# Fitting an antibody Fv to YjbR

This site on the YjbR protein from Pseudonocardiaceae poses a mixed chemical problem: its strands expose aromatic rings beside acidic and basic side chains. A binder must cover the rings without stranding the charges. All structures and binding effects here are model predictions, and experiments might disagree.

Target: MPPSRIGPFPRSPQWNPGAKGARRCPRPTGAPAIVSVVHGRMSAMGVSANALQAMIDGLADVRSESVRDYTAFSVHGTRFGYHWPRTATVGLKQTLSEQAALVAERPEVFEVQFTAGGFGWVVVHLEGIDADEFEELLYEAWRLSAPGELAEAHPFTPAGPR

Starting Fv: VH: QVQLVQSGAEVKKPGSSVKVSCKASGGSIRRLQISWVRQAPGQGLEWMGRIIPRLLSTNYAQKFQGRVTITADESTSTAYMELSSLRSEDTAVYYCASRQTFDTVSSSLRPIWGQGTMVTVSS VL: DIQMTQSPSSLSASVGDRVTITCRASQGIDSYLAWYQQKPGKAPKLLIYDYDKLQTGVPSRFSGSGSGTDFTFTISSLQPEDIATYYCQQYSFFTSTFGGGTKVEIK

Backbone model:
């Protein structure tokens, strides 16, 4: 999955319908673990806590604060994400249009969490999302929250092999 | 539309506990964030804590840590707030309030408030 | 916990006056601030959310402004029915704090 340019901004969801190679991950409703294998490369569904931490470690100036049942992520005092280990979910700041698109297209993976501050927060079920897709969403949440100069200095760079 | 209906008024002795219920009618609490707010007579609003049942998450204001327990029962669509070691200054109206999702695209969540539950702590 | 400092604690004004109430947060809360009106014996009523968004059905004489830590609530022309206590609330997603309240009276 190449890190295709999502485009500078604004990004409308799926405005480039033929650009993505692989289609969305199969719908993981309930138990089934779904693995899609293409060209001998494994496309495992799901993001582990270790993979999440590696992705967080690749973002500039992130502060992690663990509270009783979640970890909050911020950049320069602005929260952009929350990890809820008990439910294997991550809440991410997104644009309002991206929240709507994600939830409409795959409600089994994405849910509306909160709409406030001009942003649409999305709960992501980590067991049902492709790691490359999740990493892009995580970066976008960070970018939406980082100071402009910091964000410009750190364009999206996908993490190496996990 | 979800409505929040709270349990009735209570009179308690110092040192005891009170458990106030908050039933979500017209919907399920599964998709709600439920907060508890109290107000002593003639005083301001005081946020006590909240529960997010879907995320199995609770959080309490520092002032109430150790004395408050907030729980939810999805099967009855009811949230509960229990305050222990009651004192006379805990005399207040206790409100539950929720935020819910109206639409995936629309405005921010509008809070819905319960009717309030008067708790009187007296000897 | 984030502290919310609301001022003044009370004020008295004439019908038609412009009324201004302020809240300051002890740390940045982005735009996660609401303003409530409360009349005796009633639950608080939401007027303003996300610091400057007017709730549906609320008269346009009510407005909010500010950013970061400093927020202002304004009644452009005070009406007799605006006698109430007003509260700011920060709701930085998973925690919340109310300001101490401002009692508004008519001279």
């Amino acid at each position: 999955m190449p890190p295709s340019r999502i485009g500078p901004f604004p990004r409308s969801p799926q405005w480039n319908p033929g650009a993505k190679g692989a289609r969305r991950c199969p719908r993981p409703t309930g138990a089934p673990a779904i693995v899609s294998v293409v060209h001998g490369r494994m496309s495992a569904m799901g993001v582990s806590a270790n993979a999440l931490q590696a992705m967080i470690d690749g973002l500039a100036d992130v502060r992690s604060e663990s509270v009783r049942d979640y970890t909050a992520f911020s950049v320069h005092g602005t929260r952009f994400g929350y990890h809820w280990p008990r439910t294997a979910t991550v809440g991410l700041k997104q644009t309002l249009s991206e929240q709507a698109a994600l939830v409409a297209e795959r409600p089994e993976v994405f849910e509306v969490q909160f709409t406030a501050g001009g942003f649409g927060w999305v709960v992501v079920h980590l067991e049902g999302i492709d790691a490359d897709e999740f990493e892009e969403l995580l970066y976008e949440a960070w970018r939406l929250s980082a100071p402009g100069e910091l964000a410009e200095a750190h364009p999206f760079t996908p993490a190496g092999p996990r | 539309q979800v409505q929040l209906v709270q349990s009735g008024a209570e009179v308690k002795k110092p040192g005891s506990s009170v458990k106030v219920s908050c039933k979500a009618s017209g919907g399920s609490i599964r998709r709600l964030q439920i907060s508890w707010v109290r107000q002593a007579p003639g005083q301001g609003l005081e946020w006590m804590g909240r529960i997010i049942p879907r995320l199995l998450s609770t959080n309490y204001a520092q002032k109430f840590q150790g004395r408050v327990t907030i729980t939810a029962d999805e099967s009855t669509s009811t949230a509960y707030m229990e305050l222990s070691s009651l004192r006379s200054e805990d005399t207040a109206v206790y409100y539950c309030a929720s935020r819910q999702t109206f639409d995936t695209v629309s405005s921010s969540l509008r809070p819905i408030w319960g009717q309030g539950t008067m708790v009187t702590v007296s000897s | 916990d984030i502290q919310m400092t609301q001022s003044p604690s009370s004020l008295s004004a004439s019908v038609g006056d412009r009324v201004t109430i302020t809240c300051r947060a002890s740390q940045g809360i982005d735009s996660y601030l609401a303003w409530y009106q409360q009349k005796p014996g009633k639950a608080p009523k939401l007027l303003i959310y996300d610091y400057d968004k007017l709730q549906t059905g609320v008269p346009s004489r009510f407005s909010g402004s500010g950013s970061g830590t400093d927020f202002t609530f304004t009644i452009s022309s005070l009406q007799p029915e605006d006698i109430a206590t007003y509260y700011c609330q920060q709701y930085s997603f998973f925690t919340s704090t109310f300001g101490g309240g401002t009692k508004v009276e008519i001279k």

Numbering is sequential along each chain. Binder residues carry VH or VL; all others are the target's. Each candidate is built on and compared with the incumbent, the best design so far.

## 1. VH L56R, VH R99M, VL F93P

VH Leu56 touches Arg86 and Thr87, VH Arg99 meets Phe114, and VL Phe93 meets Tyr82 and Trp121. The predicted hold is neither tighter nor looser, so the incumbent stays. VH Arg56 and VL Pro93 add backbone hydrogen bonds with Arg86 and Tyr82, respectively, while VH Met99 disengages. Gains and losses may cancel.

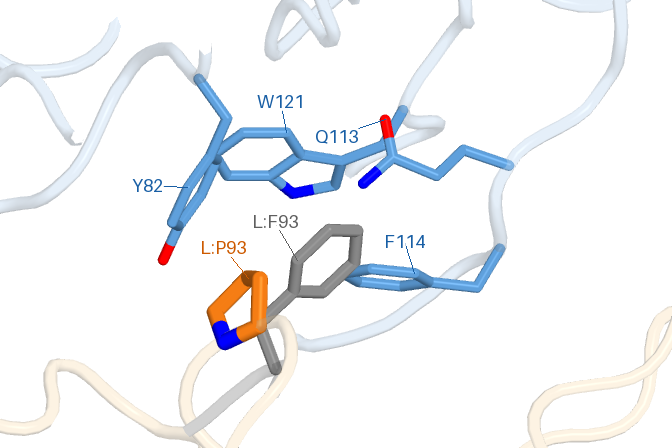
VL F93P near Tyr82, Phe114 and Trp121, with the old side chain gray, the new orange and target residues blue. These views use one predicted model apiece and draw its polar contacts as dashes; the text follows the consensus of the predictions, so the two can differ.

## 2. VH S57L, VH S106R, VL F93N

VH Ser57 hydrogen-bonds to Asp69 and touches Trp84, VH Ser106 grazes Thr115, and VL Phe93 contacts Tyr82 and Trp121. These mutations greatly destabilize the modelled complex. No reliable pose emerges; asparagine may suit the aromatic patch poorly, but no mutation is isolated.

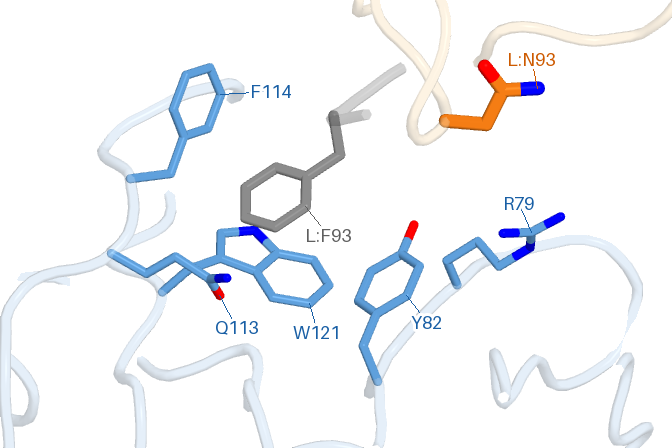
VL F93N, laid onto the earlier pose, near Tyr82, Phe114 and Trp121.

## 3. VL I29D

VL Ile29 has no steady target contact. Predicted affinity increases, making this candidate the incumbent. VL Asp29 has none either, but the pose shifts: VL Asp30 engages Arg79 and VL Tyr32 reaches Phe114, while VH Thr58 releases Arg68. The benefit seems indirect, perhaps through repositioning of CDR-L1.

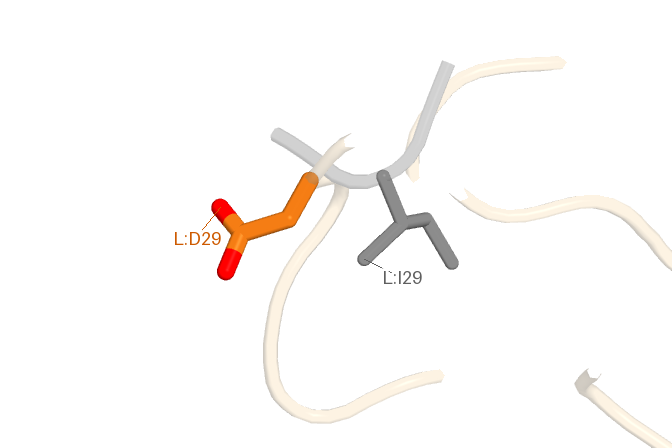
VL I29D, with no target residue close enough to draw.

## 4. VH R31Y, VL D50Y

VH Arg31 forms a salt bridge with Glu111; VL Asp50 touches Ala116 and hydrogen-bonds to the Gly117 backbone. The predicted hold is far looser, with no dependable pose. Either lost polar interaction, or the added bulk, could be responsible.

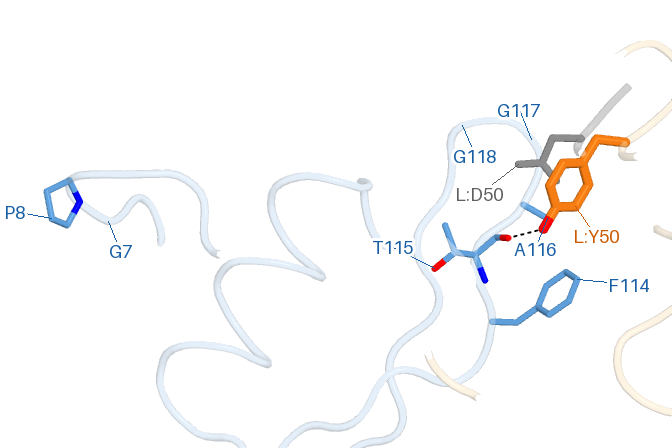
VL D50Y near Ala116 and Gly117.

## 5. VH T101I, VL D30L, VL S92D

VH Thr101 lacks steady contact, VL Asp30 lies against Thr78 and Arg79 and bonds to the latter's backbone, and VL Ser92 brushes Phe114. The modelled complex is strongly destabilized and cannot be placed confidently. Leucine cannot supply the aspartate's hydrogen bond, though any of these mutations might contribute.

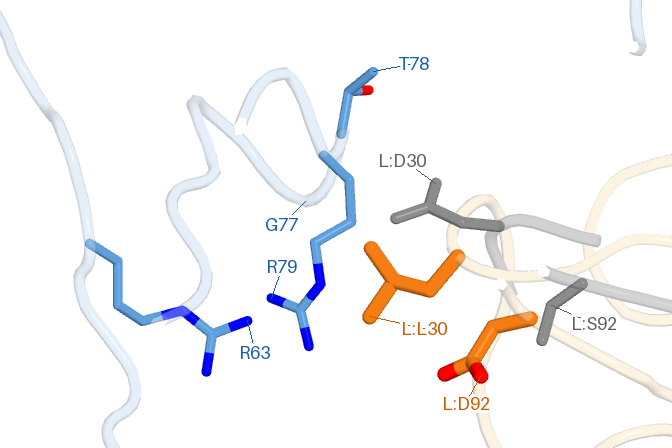
VL D30L and VL S92D near Thr78 and Arg79.

## 6. VH L56Q, VL Y49Q, VL T56E

VH Leu56 contacts Arg86 and Thr87; neither VL residue engages the target. Predicted affinity is maintained, as is the incumbent. VH Gln56 keeps the same partners, suggesting tolerance of polarity, and the VL replacements stay unengaged. The shifted pose loses the VH Arg31 salt bridge without evident cost.

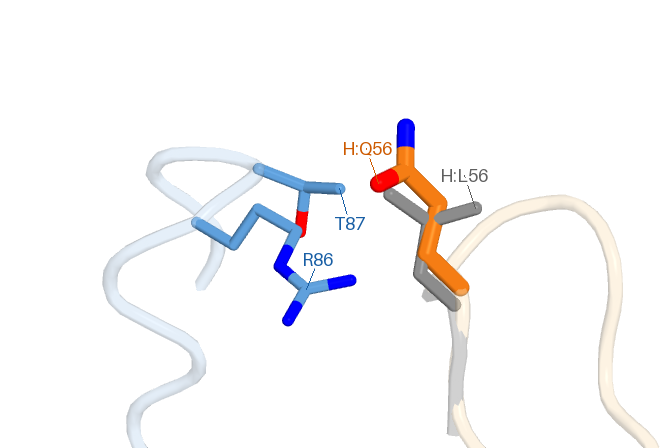
VH L56Q beside Arg86 and Thr87.

## 7. VL D30L

VL Asp30, the contact with Thr78 and Arg79, now changes alone. The predicted hold is much looser, and no trustworthy pose remains. This mutation could by itself account for candidate 5. A carboxylate probably suits this spot because it accepts a backbone hydrogen bond beside a positive side chain.

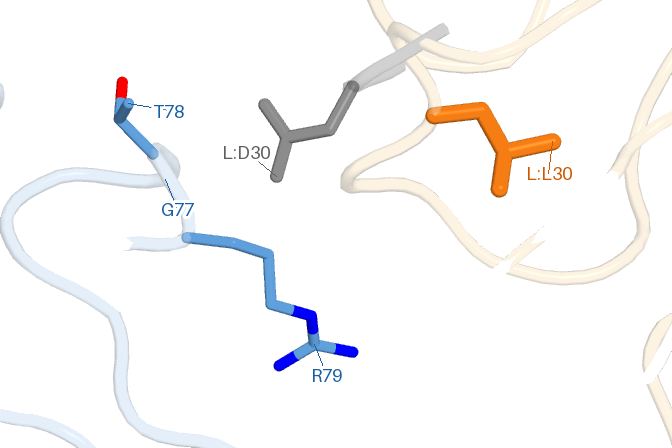
VL D30L near Gly77, Thr78 and Arg79.

## 8. VH R30N, VH S106R

VH Arg30 pairs with Glu111, and VH Ser106 skims Thr115. The modelled complex is about as stable, so the incumbent stands. Neither replacement makes steady contact, and VH Arg31 also releases Glu111. In the shifted pose, VH Arg54 settles against Glu111 and hydrogen-bonds to His125, possibly compensating.

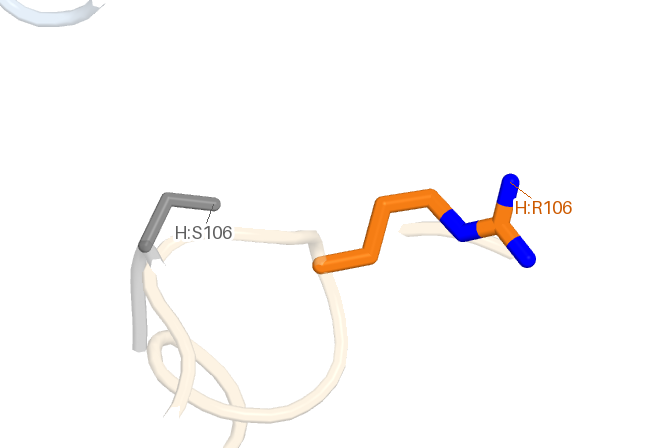
VH S106R, with the old binder laid onto the new pose and no target residue close enough to draw.

## 9. VH L55A, VL F94H

VH Leu55 covers Trp84 and Thr89; VL Phe94 covers Tyr70, Tyr82 and Trp84. Predicted affinity decreases sharply, leaving the pose unresolved. Both mutations withdraw hydrophobic surface around Trp84, a plausible shared cause.

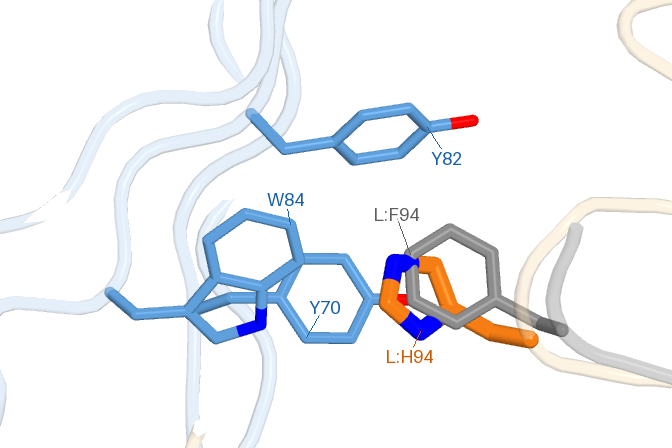
VL F94H among Tyr70, Tyr82 and Trp84.

## 10. VL Y32L, VL Y49E, VL F94Y

VL Tyr32 touches Phe114, Ala116 and Gly117, VL Tyr49 is unengaged, and VL Phe94 meets Tyr70, Tyr82 and Trp84. The predicted hold is looser. As the pose shifts, VL Leu32 retains only Ala116, VL Glu49 stays unengaged, and VL Tyr94 trades Trp84 for a hydrogen bond to Arg79. That bond may not repay the packing lost overall.

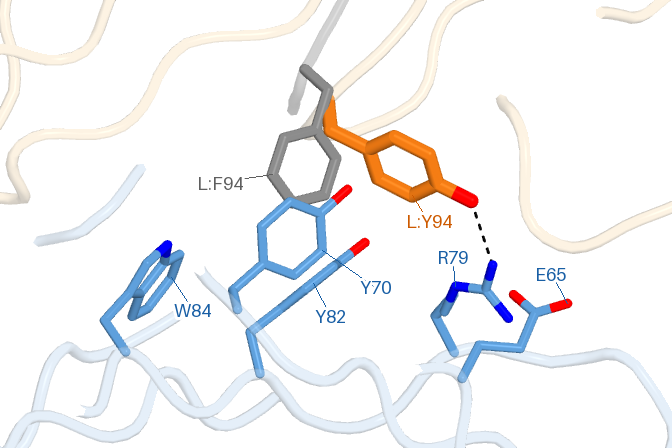
VL F94Y near Tyr70, Arg79, Tyr82 and Trp84.

## 11. VH L56D, VH S107D, VL F93W

VH Leu56 touches Arg86 and Thr87, VH Ser107 hydrogen-bonds to Thr115, and VL Phe93 now meets Trp84, Gln113 and Phe114. The mutations destabilize the modelled complex. VH Asp56 gains a salt bridge with Arg86 and VL Trp93 adds Tyr82, but VH Asp107 disengages. The shifted pose also breaks the bonds from VL Asp30 to Arg79 and VH Arg31 to Glu111; together these losses may outweigh the gains.

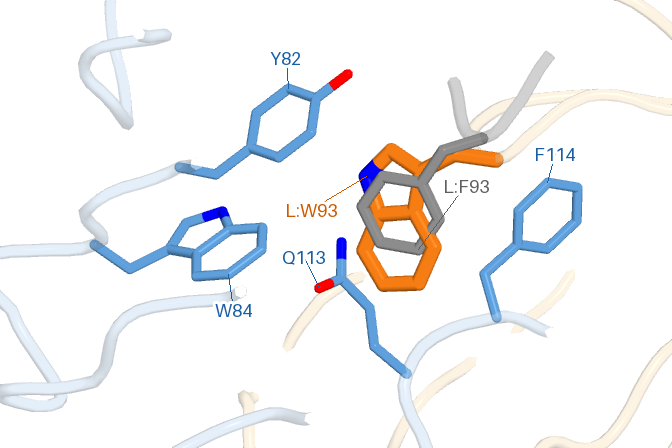
VL F93W near Tyr82, Trp84, Gln113 and Phe114.

## 12. VL D52I, VL F93L

VL Asp52 makes no steady contact; VL Phe93 rests against Trp84, Gln113 and Phe114. Predicted affinity holds level, and the incumbent remains. VL Ile52 is also unengaged, while VL Leu93 exchanges Trp84 for Tyr82 and Trp121. An aromatic ring seems dispensable here.

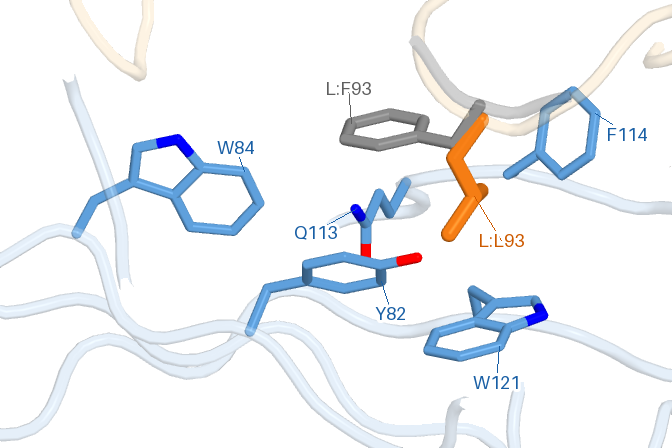
VL F93L among Tyr82, Gln113, Phe114 and Trp121.

## 13. VH R54I, VH S106R

VH Arg54 pairs with Glu111 and bonds to the Val112 backbone; VH Ser106 grazes Thr115. The predicted hold is tighter, and both mutations carry forward. VH Ile54 lies against Glu111 and Val123, while VH Arg106 lacks steady contact. In the shifted pose, VH Leu55 reaches Val123 and the VH Leu56 backbone bonds to Arg86. Better CDR-H2 packing may offset lost polar interactions, including the VL Asp30 bond to Arg79.

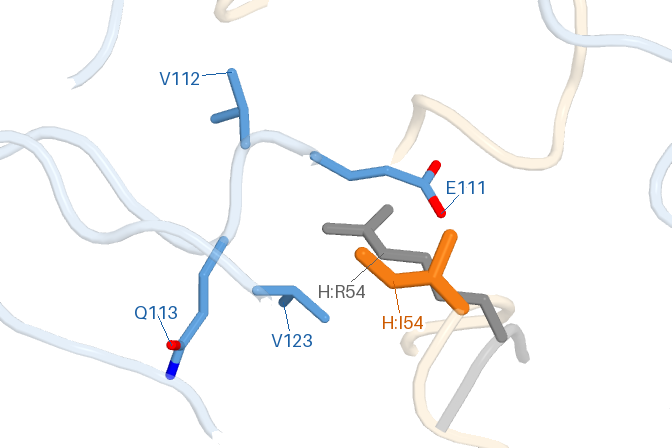
VH R54I near Glu111, Val112 and Val123.

## 14. VH I54R, VL L33S, VL F94M

VH Ile54 touches Glu111 and Val123, VL Leu33 has no steady contact, and VL Phe94 covers Tyr70, Tyr82 and Trp84. The mutations stabilize the modelled complex, giving a new incumbent. VH Arg54 recovers its former bonds, VL Ser33 stays unengaged, and VL Met94 keeps both tyrosines. VH Ser57 bonds to Trp84, and VH Thr58 to Arg68 and Asp69. Flexible methionine may let CDR-H2 settle, though credit cannot be assigned.

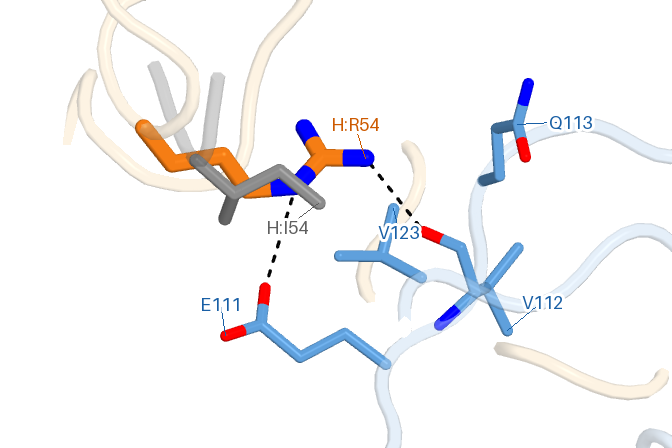
VH I54R near Glu111, Val112 and Val123.

## 15. VH S57V, VH R99I, VL Y32T

VH Ser57 hydrogen-bonds to Trp84, VH Arg99 brushes Phe114 and Thr115, and VL Tyr32 touches Phe114, Ala116 and Gly117. Predicted affinity increases, and this candidate takes over. VH Val57 nestles against Asp69, Tyr70 and Trp84, VH Ile99 grazes Phe114, and VL Thr32 keeps only Phe114. The pose shifts, letting VH Thr101 bond to the Val112 and Gln113 backbone. Compact packing and these bonds may both help.

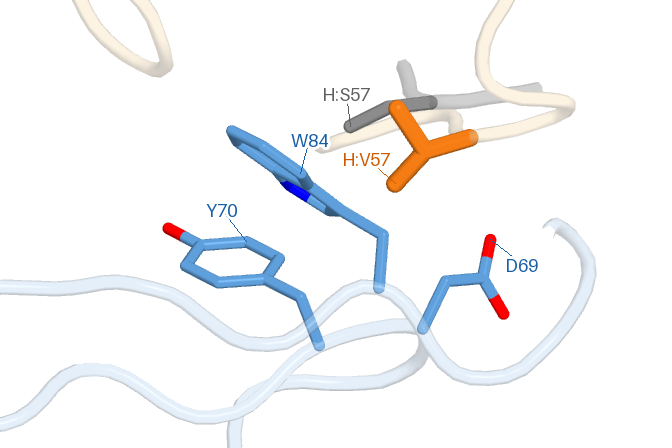
VH S57V against Asp69, Tyr70 and Trp84.

## 16. VL S31D

VL Ser31 skims Ala116 and Gly117. The predicted hold is neither tighter nor looser, so the incumbent stays. VL Asp31 remains just as peripheral. VL Asp29 trades Thr78 for a salt bridge with Arg79, apparently without net benefit.

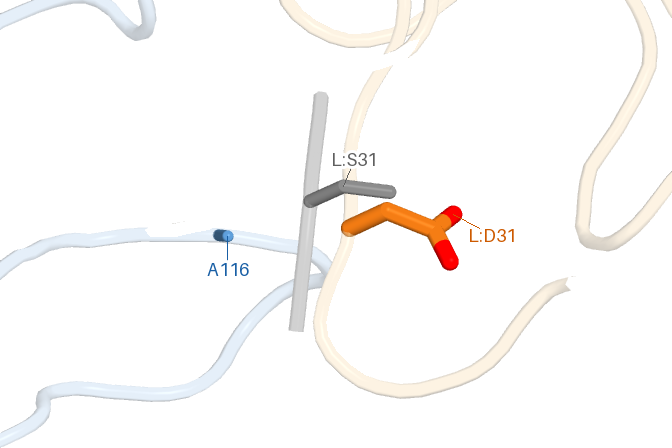
VL S31D beside Ala116.

## 17. VH V57S, VL D29F, VL M94P

VH Val57 contacts Asp69, Tyr70 and Trp84, VL Asp29 touches Thr78, and VL Met94 meets Tyr70, Tyr82 and Trp84. The modelled complex is greatly destabilized. VH Ser57 bonds to Trp84, but VL Phe29 merely brushes Gly77 and VL Pro94 only grazes Tyr70. The shifted pose loses the VH Thr101 bonds, which, with thinner coverage of the aromatic patch, probably explains the drop.

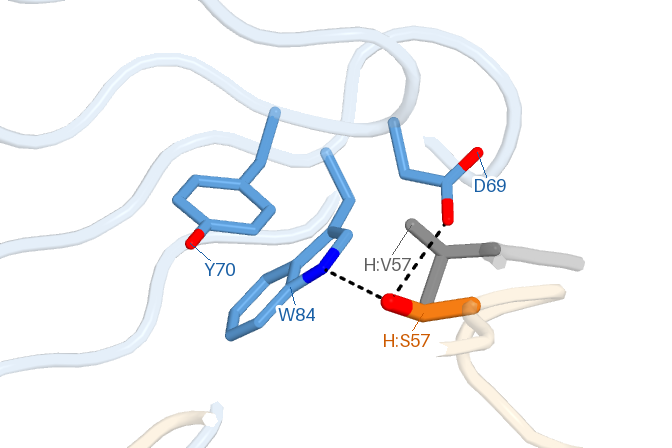
VH V57S near Asp69, Tyr70 and Trp84.

## What the target wants

Candidate 15 is the overall best, with a confidently modelled interface and far stronger predicted binding than the start. It carries VH S57V, R99I and S106R, and VL I29D, Y32T, L33S and F94M.

Final Fv: VH: QVQLVQSGAEVKKPGSSVKVSCKASGGSIRRLQISWVRQAPGQGLEWMGRIIPRLLVTNYAQKFQGRVTITADESTSTAYMELSSLRSEDTAVYYCASIQTFDTVRSSLRPIWGQGTMVTVSS VL: DIQMTQSPSSLSASVGDRVTITCRASQGDDSTSAWYQQKPGKAPKLLIYDYDKLQTGVPSRFSGSGSGTDFTFTISSLQPEDIATYYCQQYSFMTSTFGGGTKVEIK

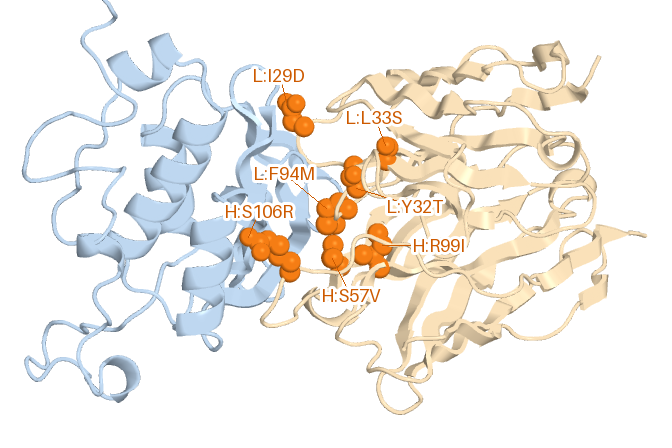
The final complex, with the target pale blue, the binder pale orange and side chains differing from the start as orange spheres.

The predictions favor nonpolar cover for Tyr70, Tyr82, Trp84 and Phe114, supplied by VH Leu55, VH Val57, VL Phe93 and VL Met94. Around it, they favor aspartate at VL 29 and 30, the latter paired with Arg79, and hydrogen bonds from VH Thr58 to Arg68 and Asp69. CDR-H3 fastens to the Val112 backbone through VH Thr101, Phe102 and Asp103. VH Arg54 complements Glu111, although isoleucine also serves there.

The clearest thing to avoid is leucine at VL 30. Combined mutations also caution against alanine at VH 55, leucine at VH 57, asparagine at VL 93, and histidine, tyrosine or proline at VL 94. An added salt bridge does not reliably improve predicted binding, especially when other contacts are lost to a shifting pose.